Nanobody designs against PqqD

The target is coenzyme PQQ synthesis protein D (PqqD) from Fictibacillus.

Target sequence: MSKRQKKNLLTLKPTLKKGYYKEVRQDGAPYLMVPRNNWLEKLSIRLLKQPRYYPVKLDDLGGFVVDHLTGNETVAEIATHIENEFHEAAKPTLPRLAKFIEILEVNDWITFKEEG

Starting nanobody, numbered sequentially along the chain: ELQLVESGGGLVQAGGSLTVSCAASGFTLSHYVMGWSRQAPGKERELVAYINIGGKTNYEDTVKGRFTISRDNAKNTLYLQMNSLKPEDTAMYYCARRSPSFGEGDYWGQGTQVTVSG

Here is the predicted structure of the unmutated complex.
Amino acid sequence: MSKRQKKNLLTLKPTLKKGYYKEVRQDGAPYLMVPRNNWLEKLSIRLLKQPRYYPVKLDDLGGFVVDHLTGNETVAEIATHIENEFHEAAKPTLPRLAKFIEILEVNDWITFKEEG
Amino acid sequence: ELQLVESGGGLVQAGGSLTVSCAASGFTLSHYVMGWSRQAPGKERELVAYINIGGKTNYEDTVKGRFTISRDNAKNTLYLQMNSLKPEDTAMYYCARRSPSFGEGDYWGQGTQVTVSG
């Protein structure tokens, strides 16, 4: 397993990468807006008129978490916010949050601030 | 409805090659992190490879250079090409879907058996 074992996750401060943002669209749902960044994607924007962003639909809990990906809060602190806002609907909070953060990380959508 | 159907498993001699497939229905596979896991008898399930939504791949160290994960978005199908197979690769191979939604759990297929004889 990587140097980022589950034991260390709670102290990391996840941050949405520059250029990624949340948008609530006309269906009322939150979306993570993912920019097209590589040179082939940039070419497809110009030549094939592809949008600059592709939307990734989130659920309400996922949208709430994304709002806290500012680099100012640890995963443990975000878990507390989730439980305060969603109560039983979020449980089991830590396993679900850890999986969600891992999914964002494997997609290269977030980075982590180091504890000073 | 949501389905992941693995196929292509079988018996193969050590050093041989095999491709397993996972046909997805009820969802668009490129909207999820997709992966292959395996479970040998008496062992815990272990991640083998994944492909993220953007198409970037990652592999467990013991299969790097031998296995290739890929997807065909037009056929909504995930593949694992396995080369230079070893007896320790013998396992039930499972296709997995991992949602970027907080409240949606992982989804697994029923698996396909790969047996590598020495």

Every structure and every effect on binding described here is a computer prediction, not a measurement.

1. What does P100I, in the binder's CDR3, do to the starting design? Predicted affinity stays about the same. Binder Pro100 rests against target Val56, and isoleucine keeps that contact while also reaching target Leu58, Phe100, Ile103 and Trp109. A branched nonpolar side chain looks suited to this hydrophobic patch, so the contacts do not explain the lack of gain. The starting design remains the template, the best design so far, on which the next mutations are made.

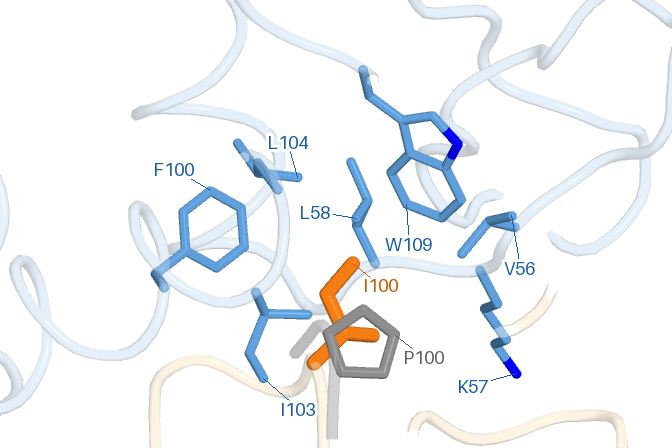
P100I beside target Val56, Leu58, Phe100, Ile103 and Trp109, with the old side chain in gray, the new one in orange and target residues in blue. Only one of the repeated predictions is pictured each time, with dashes for its possible hydrogen bonds; the text counts only contacts that most of the models share.

2. How does I53L/D106G, spanning CDR2 and CDR3, fare? The modelled interface deteriorates sharply, and the binder cannot be placed reliably. In the template, binder Ile53 nestles against target Tyr54, Asn107 and Trp109, with a backbone hydrogen bond to that asparagine, while binder Asp106 forms a salt bridge with target Lys99. Leucine branches differently and glycine has no charge to offer, so either mutation could be responsible.

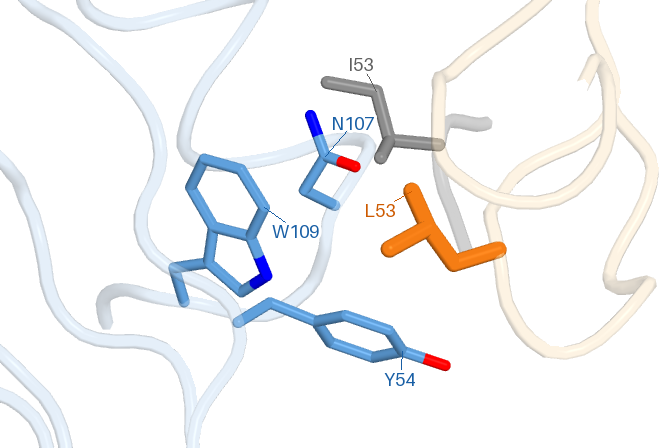
I53L with target Tyr54, Asn107 and Trp109.

3. What comes of K56Y/F102W, also in CDR2 and CDR3? Predicted affinity falls, and the binding arrangement becomes uncertain. Binder Lys56 ordinarily pairs with target Asp108, a salt bridge that tyrosine cannot make. Binder Phe102 occupies a pocket lined by Leu61, Val65, Ile82, Arg96, Leu97 and Phe100 of the target's helices, where tryptophan may be too bulky. The two effects cannot be separated.

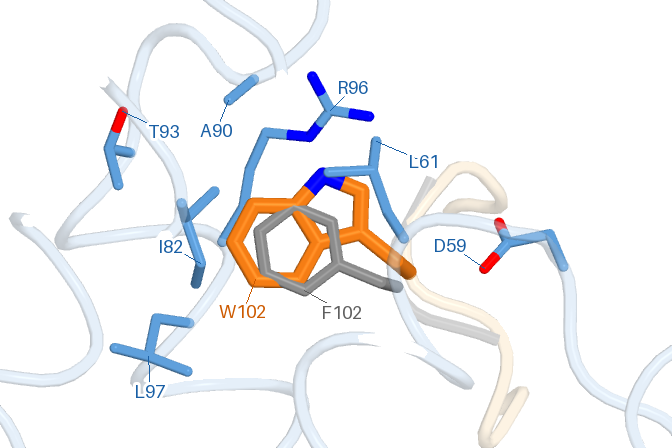
F102W among target Asp59, Leu61, Ile82, Arg96 and Leu97.

4. What if two binder glycines acquire side chains through G54N/G105R? Predicted affinity falls steeply, with no dependable model of the complex. In the template, Gly54 of CDR2 only grazes target Tyr54 and Asn107, and Gly105 of CDR3 just brushes target Lys99. These positions may need glycine's small size or backbone freedom, and arginine could also be repelled by the target's lysine.

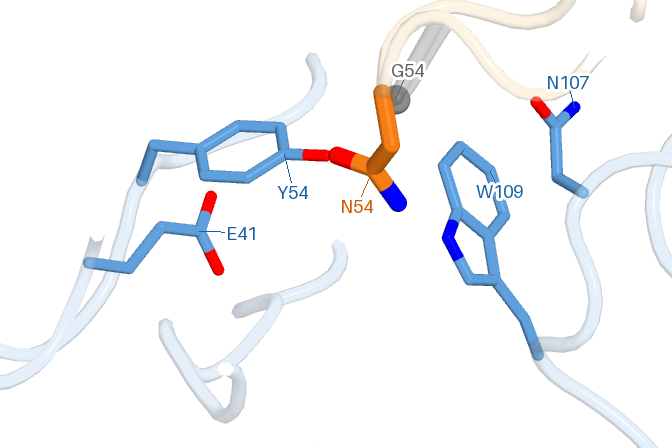
G54N, laid onto the template's pose, near target Glu41, Tyr54, Asn107 and Trp109.

5. Does Y50R, in CDR2, make a difference? The modelled interface deteriorates, leaving the binder's position in doubt. Binder Tyr50 lies against Val106 on a target helix. Arginine replaces the ring with a flexible, charged side chain, probably a poorer partner for the nonpolar valine.

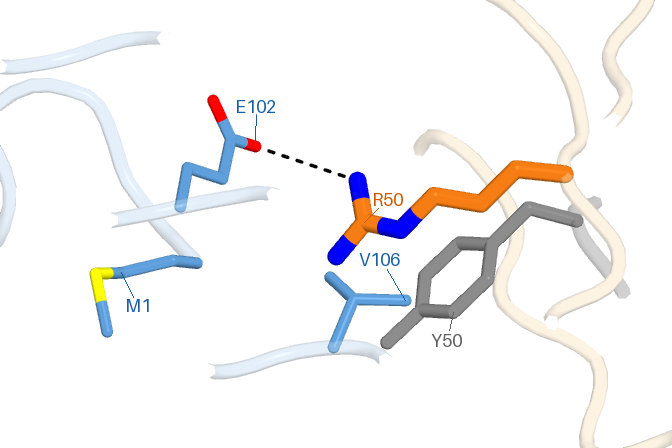
Y50R with target Met1, Glu102 and Val106.

6. Where do the adjacent CDR3 mutations S99F/P100G lead? Predicted affinity falls, and the new contacts cannot be read with confidence. Binder Ser99 only skims target Lys99 and Ile103 in the template, while binder Pro100 leans on target Val56. Phenylalanine may crowd the loop, and glycine gives up both proline's nonpolar ring and its rigidity, but neither mutation is tested alone.

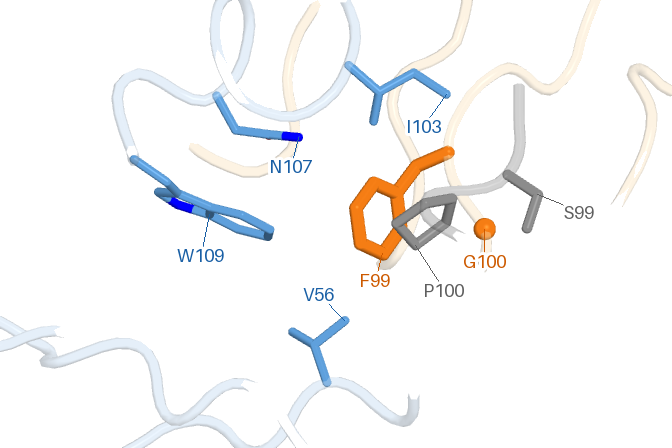
S99F/P100G near target Val56, Ile103, Asn107 and Trp109.

7. How about P100A/G105W in the same loop? The modelled interface deteriorates badly, and no trustworthy placement emerges. Alanine removes the binder proline ring that meets target Val56, and tryptophan adds great bulk where binder Gly105 passes close to target Lys99. Both designs that replace this glycine do very poorly, which suggests it is worth keeping, although each carries a second mutation.

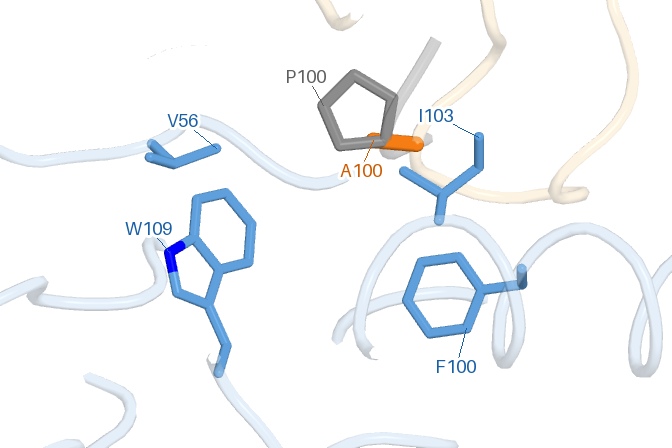
P100A, superimposed on the template's pose, with target Val56, Phe100, Ile103 and Trp109.

8. What happens with R98H/G103Y in CDR3? Predicted affinity rises, and this design becomes the template. Binder Arg98 has a salt bridge with target Glu102; histidine trades it for a hydrogen bond to target Lys99 and stays against target Ile103. Binder Tyr103 keeps glycine's backbone hydrogen bond to target Asp59, lays its ring along target Asp59, Asp60 and Leu61, and hydrogen-bonds to Asp60. Elsewhere, binder Ser101 gains a hydrogen bond to target Asp59, binder Asn52 settles against target Val106, and binder Pro100 shifts from target Val56 to Ile103, while binder Glu104 loses its backbone bond to target Lys99. The surface newly covered by tyrosine is a plausible source of the gain, but the credit belongs to the pair.

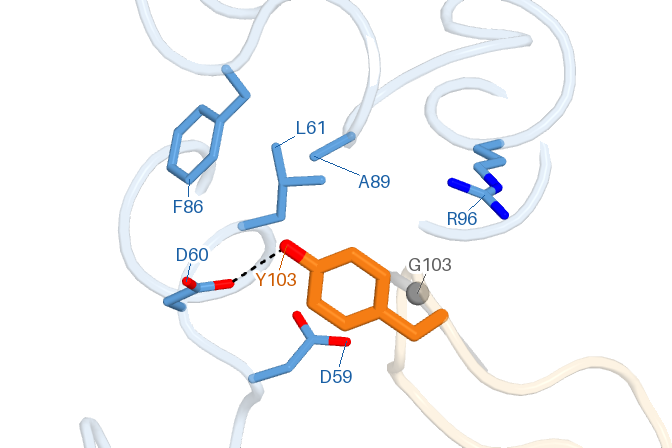
G103Y beside target Asp59, Asp60, Leu61, Phe86, Ala89 and Arg96.

9. What does H98A do to this template? The modelled interface deteriorates. Alanine at binder position 98 still touches target Ile103 but cannot make histidine's hydrogen bond to target Lys99. Binder Pro100 regains contact with target Val56, apparently too little to make up for the missing polar ring.

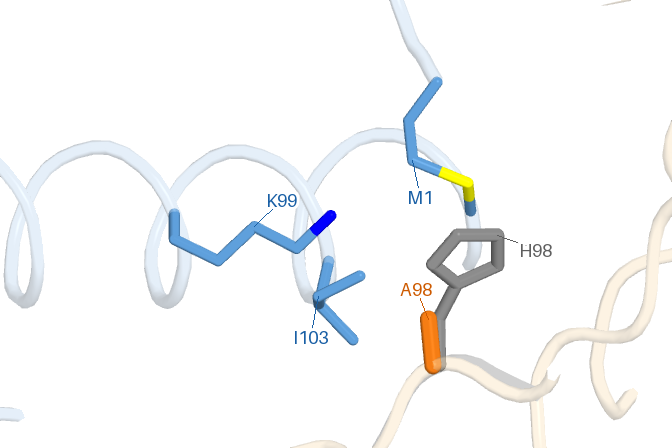
H98A with target Met1, Lys99 and Ile103.

10. And what of a larger ring there, with H98Y? Predicted affinity falls here too. Binder Tyr98 keeps the contact with target Ile103 and, despite its hydroxyl, loses the hydrogen bond to target Lys99. With a smaller and a larger residue both falling short, histidine's particular shape and placement of polar atoms seem to suit this face of the helix.

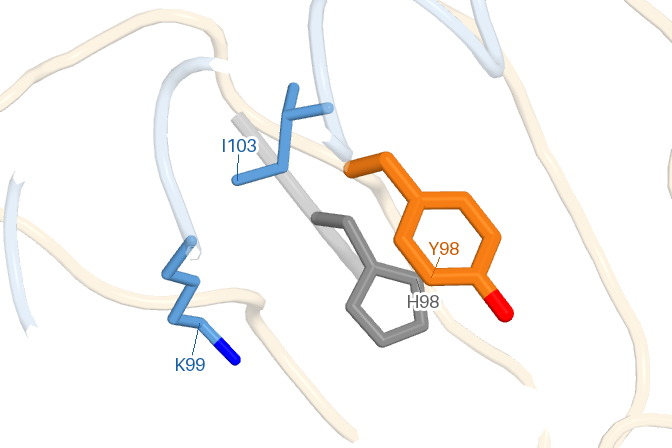
H98Y next to target Lys99 and Ile103.

11. How does the design respond to S101Y, in the middle of CDR3? There is a large fall in predicted affinity. Binder Ser101 hydrogen-bonds to target Asp59, whereas tyrosine bonds to it backbone to backbone and reaches target Leu61, Gly62, Val65, Arg96, Leu97 and Phe100. That is largely the pocket used by binder Phe102 in the template, so the new ring may force the loop to rearrange. In keeping with this, binder His98 loses its bond to target Lys99, and binder Asn52 and Pro100 lose their packing against target Val106 and Ile103, respectively.

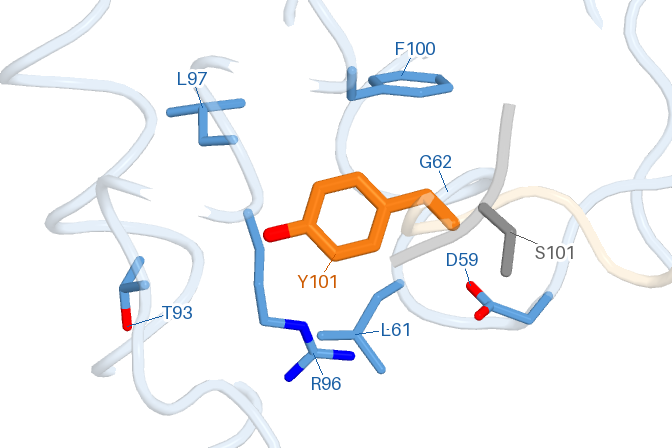
S101Y among target Asp59, Leu61, Gly62, Arg96, Leu97 and Phe100.

12. What follows from F102G, one position along? The modelled interface deteriorates severely, to the point that the binder has no convincing position. Binder Phe102 hydrogen-bonds through its backbone to target Asp59 and buries its ring among the target's helices. Glycine could in principle keep that bond, but has nothing to put in the pocket, which points to this side chain as a hydrophobic anchor.

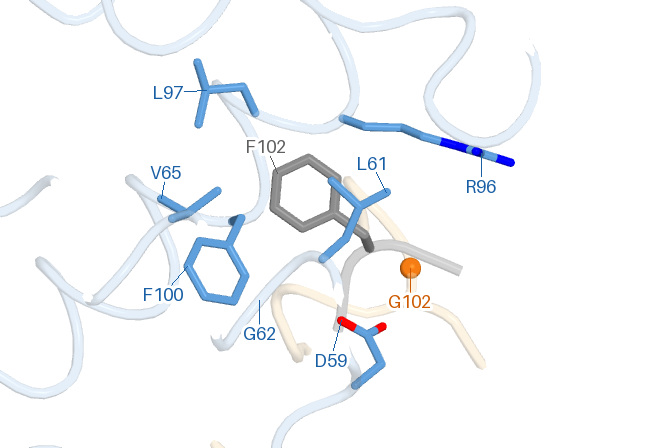
F102G, laid onto the template's pose, with target Asp59, Leu61, Val65, Arg96, Leu97 and Phe100.

13. What if the same position takes a polar side chain, as in F102Q? Predicted affinity falls. Binder Gln102 makes only glancing contact with target Asp59 and Phe100, giving up phenylalanine's pocket packing and backbone bond. Binder Tyr103 picks up contact with target Arg96 but loses its hydrogen bond to target Asp60. The likely reason is that an amide is costly to bury in such nonpolar surroundings.

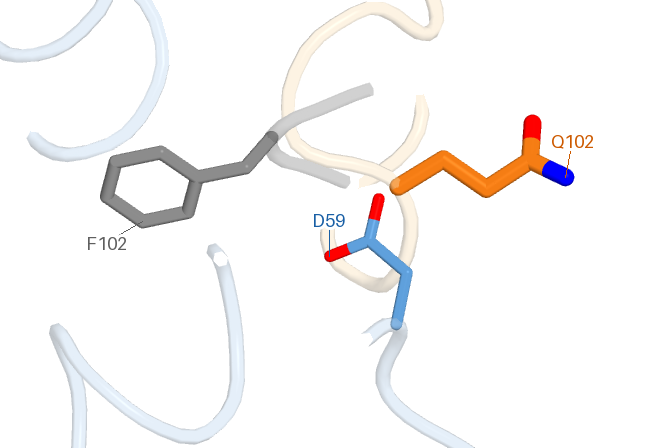
F102Q near target Asp59, with the old binder laid onto the new pose.

14. How does F102M compare with the template? The modelled interface improves, making this design the new template, with R98H/G103Y retained. Binder Met102 packs against target Leu61, Val65, Arg96, Leu97 and Phe100, as phenylalanine does, though it no longer reaches target Ile82. Its backbone keeps the hydrogen bond to target Asp59 and adds one to target Arg96. Being nonpolar yet flexible, methionine may fill the pocket while letting the backbone settle more favorably.

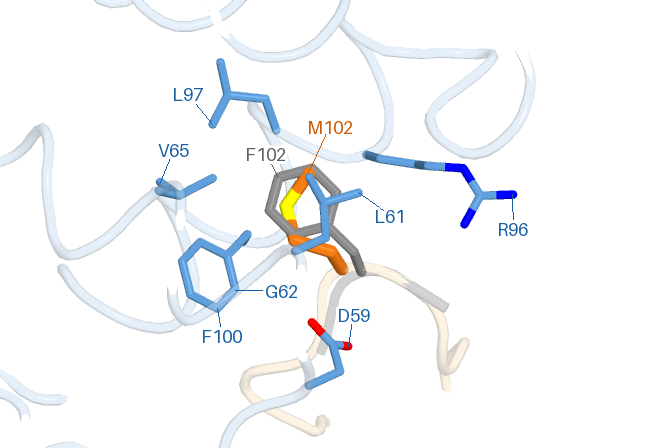
F102M among target Asp59, Leu61, Val65, Arg96, Leu97 and Phe100.

15. What is the effect of S99Y/M102L in CDR3? Predicted affinity falls a long way. Binder Leu102 keeps the same partners as methionine. Where binder Ser99 hardly meets target Ile103, tyrosine lies against target Val56 and hydrogen-bonds to the backbone of target Lys57, and binder Pro100 gains contact with target Phe100 and Leu104. These contacts do not account for the loss, and neither mutation can be singled out.

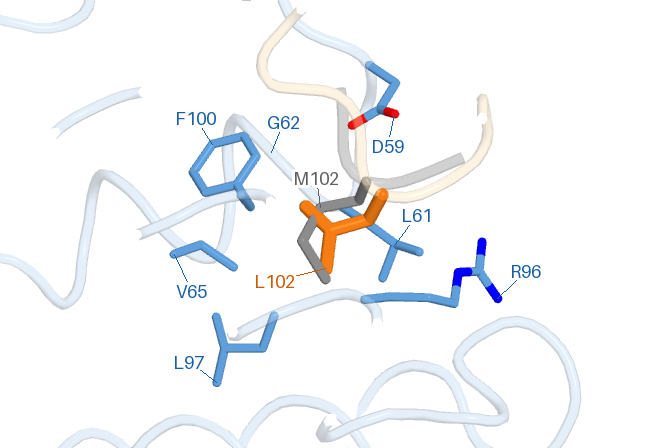
M102L with target Asp59, Leu61, Val65, Arg96, Leu97 and Phe100.

16. Back in CDR2, what does Y50M bring? The modelled interface deteriorates. Binder Met50 touches target Val106 just as tyrosine does, so no lost partner explains the result. Since arginine also does worse here, a broad, rigid ring may cover the valine better than a flexible chain.

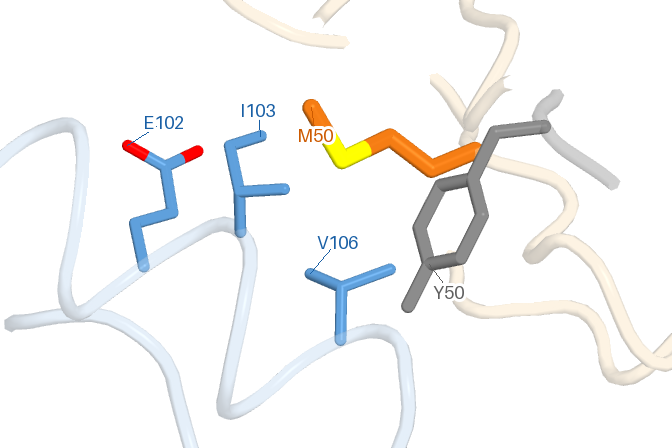
Y50M beside target Glu102, Ile103 and Val106.

17. How does Y50I/S99Y, across CDR2 and CDR3, turn out? Predicted affinity falls. Binder Ile50 preserves the contact with target Val106, binder Tyr99 again reaches target Val56 and bonds to the backbone of target Lys57, and binder Pro100 gains target Phe100. The contacts alone offer no explanation. Every design that replaces binder Tyr50 or puts an aromatic ring at binder position 99 loses ground, so either mutation may contribute.

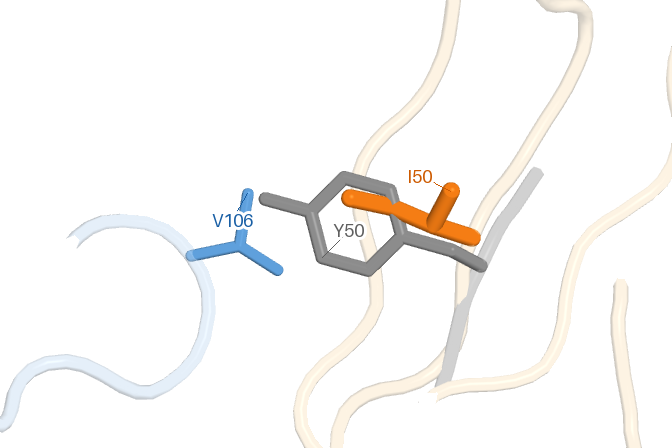
Y50I next to target Val106.

18. What do the polar CDR3 mutations S101N/D106T do? Predicted affinity is essentially unchanged, and the template stays as it is. Binder Asn101 rests against target Asp59 without serine's hydrogen bond, and binder Thr106 replaces aspartate's salt bridge to target Lys99 with a hydrogen bond. Binder Pro100 moves from target Ile103 to Val56, while binder Met102 gains target Gly62 and loses its backbone bond to target Arg96. These exchanges appear either minor or mutually offsetting.

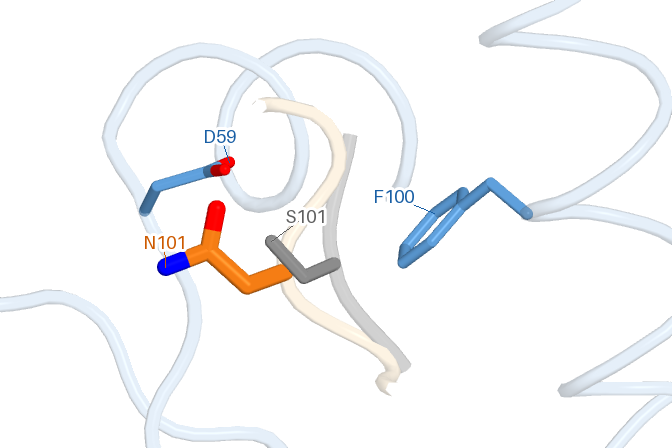
S101N with target Asp59 and Phe100.

19. What results from Y103F in CDR3? The modelled interface deteriorates. Binder Phe103 keeps the backbone bond to target Asp59 and the packing against target Asp59 and Leu61, and adds target Arg96, but without a hydroxyl it loses the hydrogen bond to target Asp60. Binder Ser101 also loses its bond to target Asp59, while binder Pro100 shifts from target Ile103 to Val56 and binder Met102 gains target Gly62. As the hydroxyl is the only chemical difference, it probably helps hold the loop against this acidic stretch.

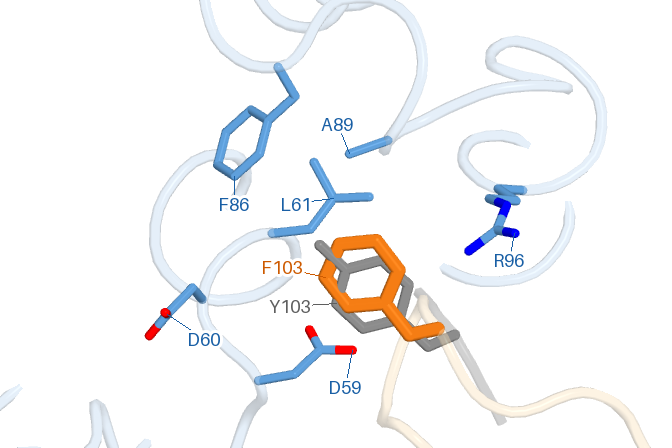
Y103F beside target Asp59, Asp60, Leu61, Phe86, Ala89 and Arg96.

The best design overall is design 14, which carries R98H/F102M/G103Y. Its predicted affinity is far above that of the starting design, and its interface is modelled with moderate confidence.

Its sequence: ELQLVESGGGLVQAGGSLTVSCAASGFTLSHYVMGWSRQAPGKERELVAYINIGGKTNYEDTVKGRFTISRDNAKNTLYLQMNSLKPEDTAMYYCARHSPSMYEGDYWGQGTQVTVSG

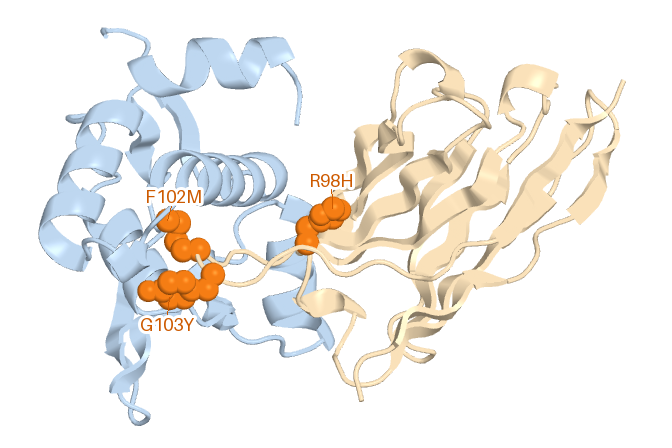
The whole final complex, with the target in pale blue, the binder in pale orange and the side chains changed by R98H/F102M/G103Y as orange spheres.

What, then, does this target want from a binder? The predictions favor a CDR3 that puts a nonpolar side chain at position 102 into the pocket formed by target Leu61, Val65, Arg96, Leu97 and Phe100, with methionine ahead of phenylalanine. Beside it they favor tyrosine at binder position 103, its hydroxyl bonded to target Asp60, while binder Ser101 and the backbone of the next two residues hold target Asp59. Histidine is preferred to alanine or tyrosine at binder position 98, against target Ile103, although its hydrogen bond to target Lys99 is absent from the final model. That lysine pairs with binder Asp106, where threonine is tolerated alongside S101N.

The rest of the modelled interface gathers around the end of the same target helix. Binder Val33, Tyr50 and Asn52 cover target Val106, with tyrosine the best residue tried at position 50. Nonpolar binder Ile53 meets target Tyr54, Asn107 and Trp109, and positively charged binder Lys56 pairs with target Asp108.

In the binder, the predictions argue against glycine or glutamine at 102, tyrosine at 101, removal of the hydroxyl at 103 and replacement of Tyr50. Aromatic residues at 99 and side chains at Gly54 or Gly105 also look unfavorable, as do Leu53, Tyr56, Gly106, glycine or alanine at 100 and leucine or tryptophan at 102, though all of that evidence comes from paired mutations. Extra contacts alone are a poor guide, since several designs touch more of the target without any rise in predicted affinity.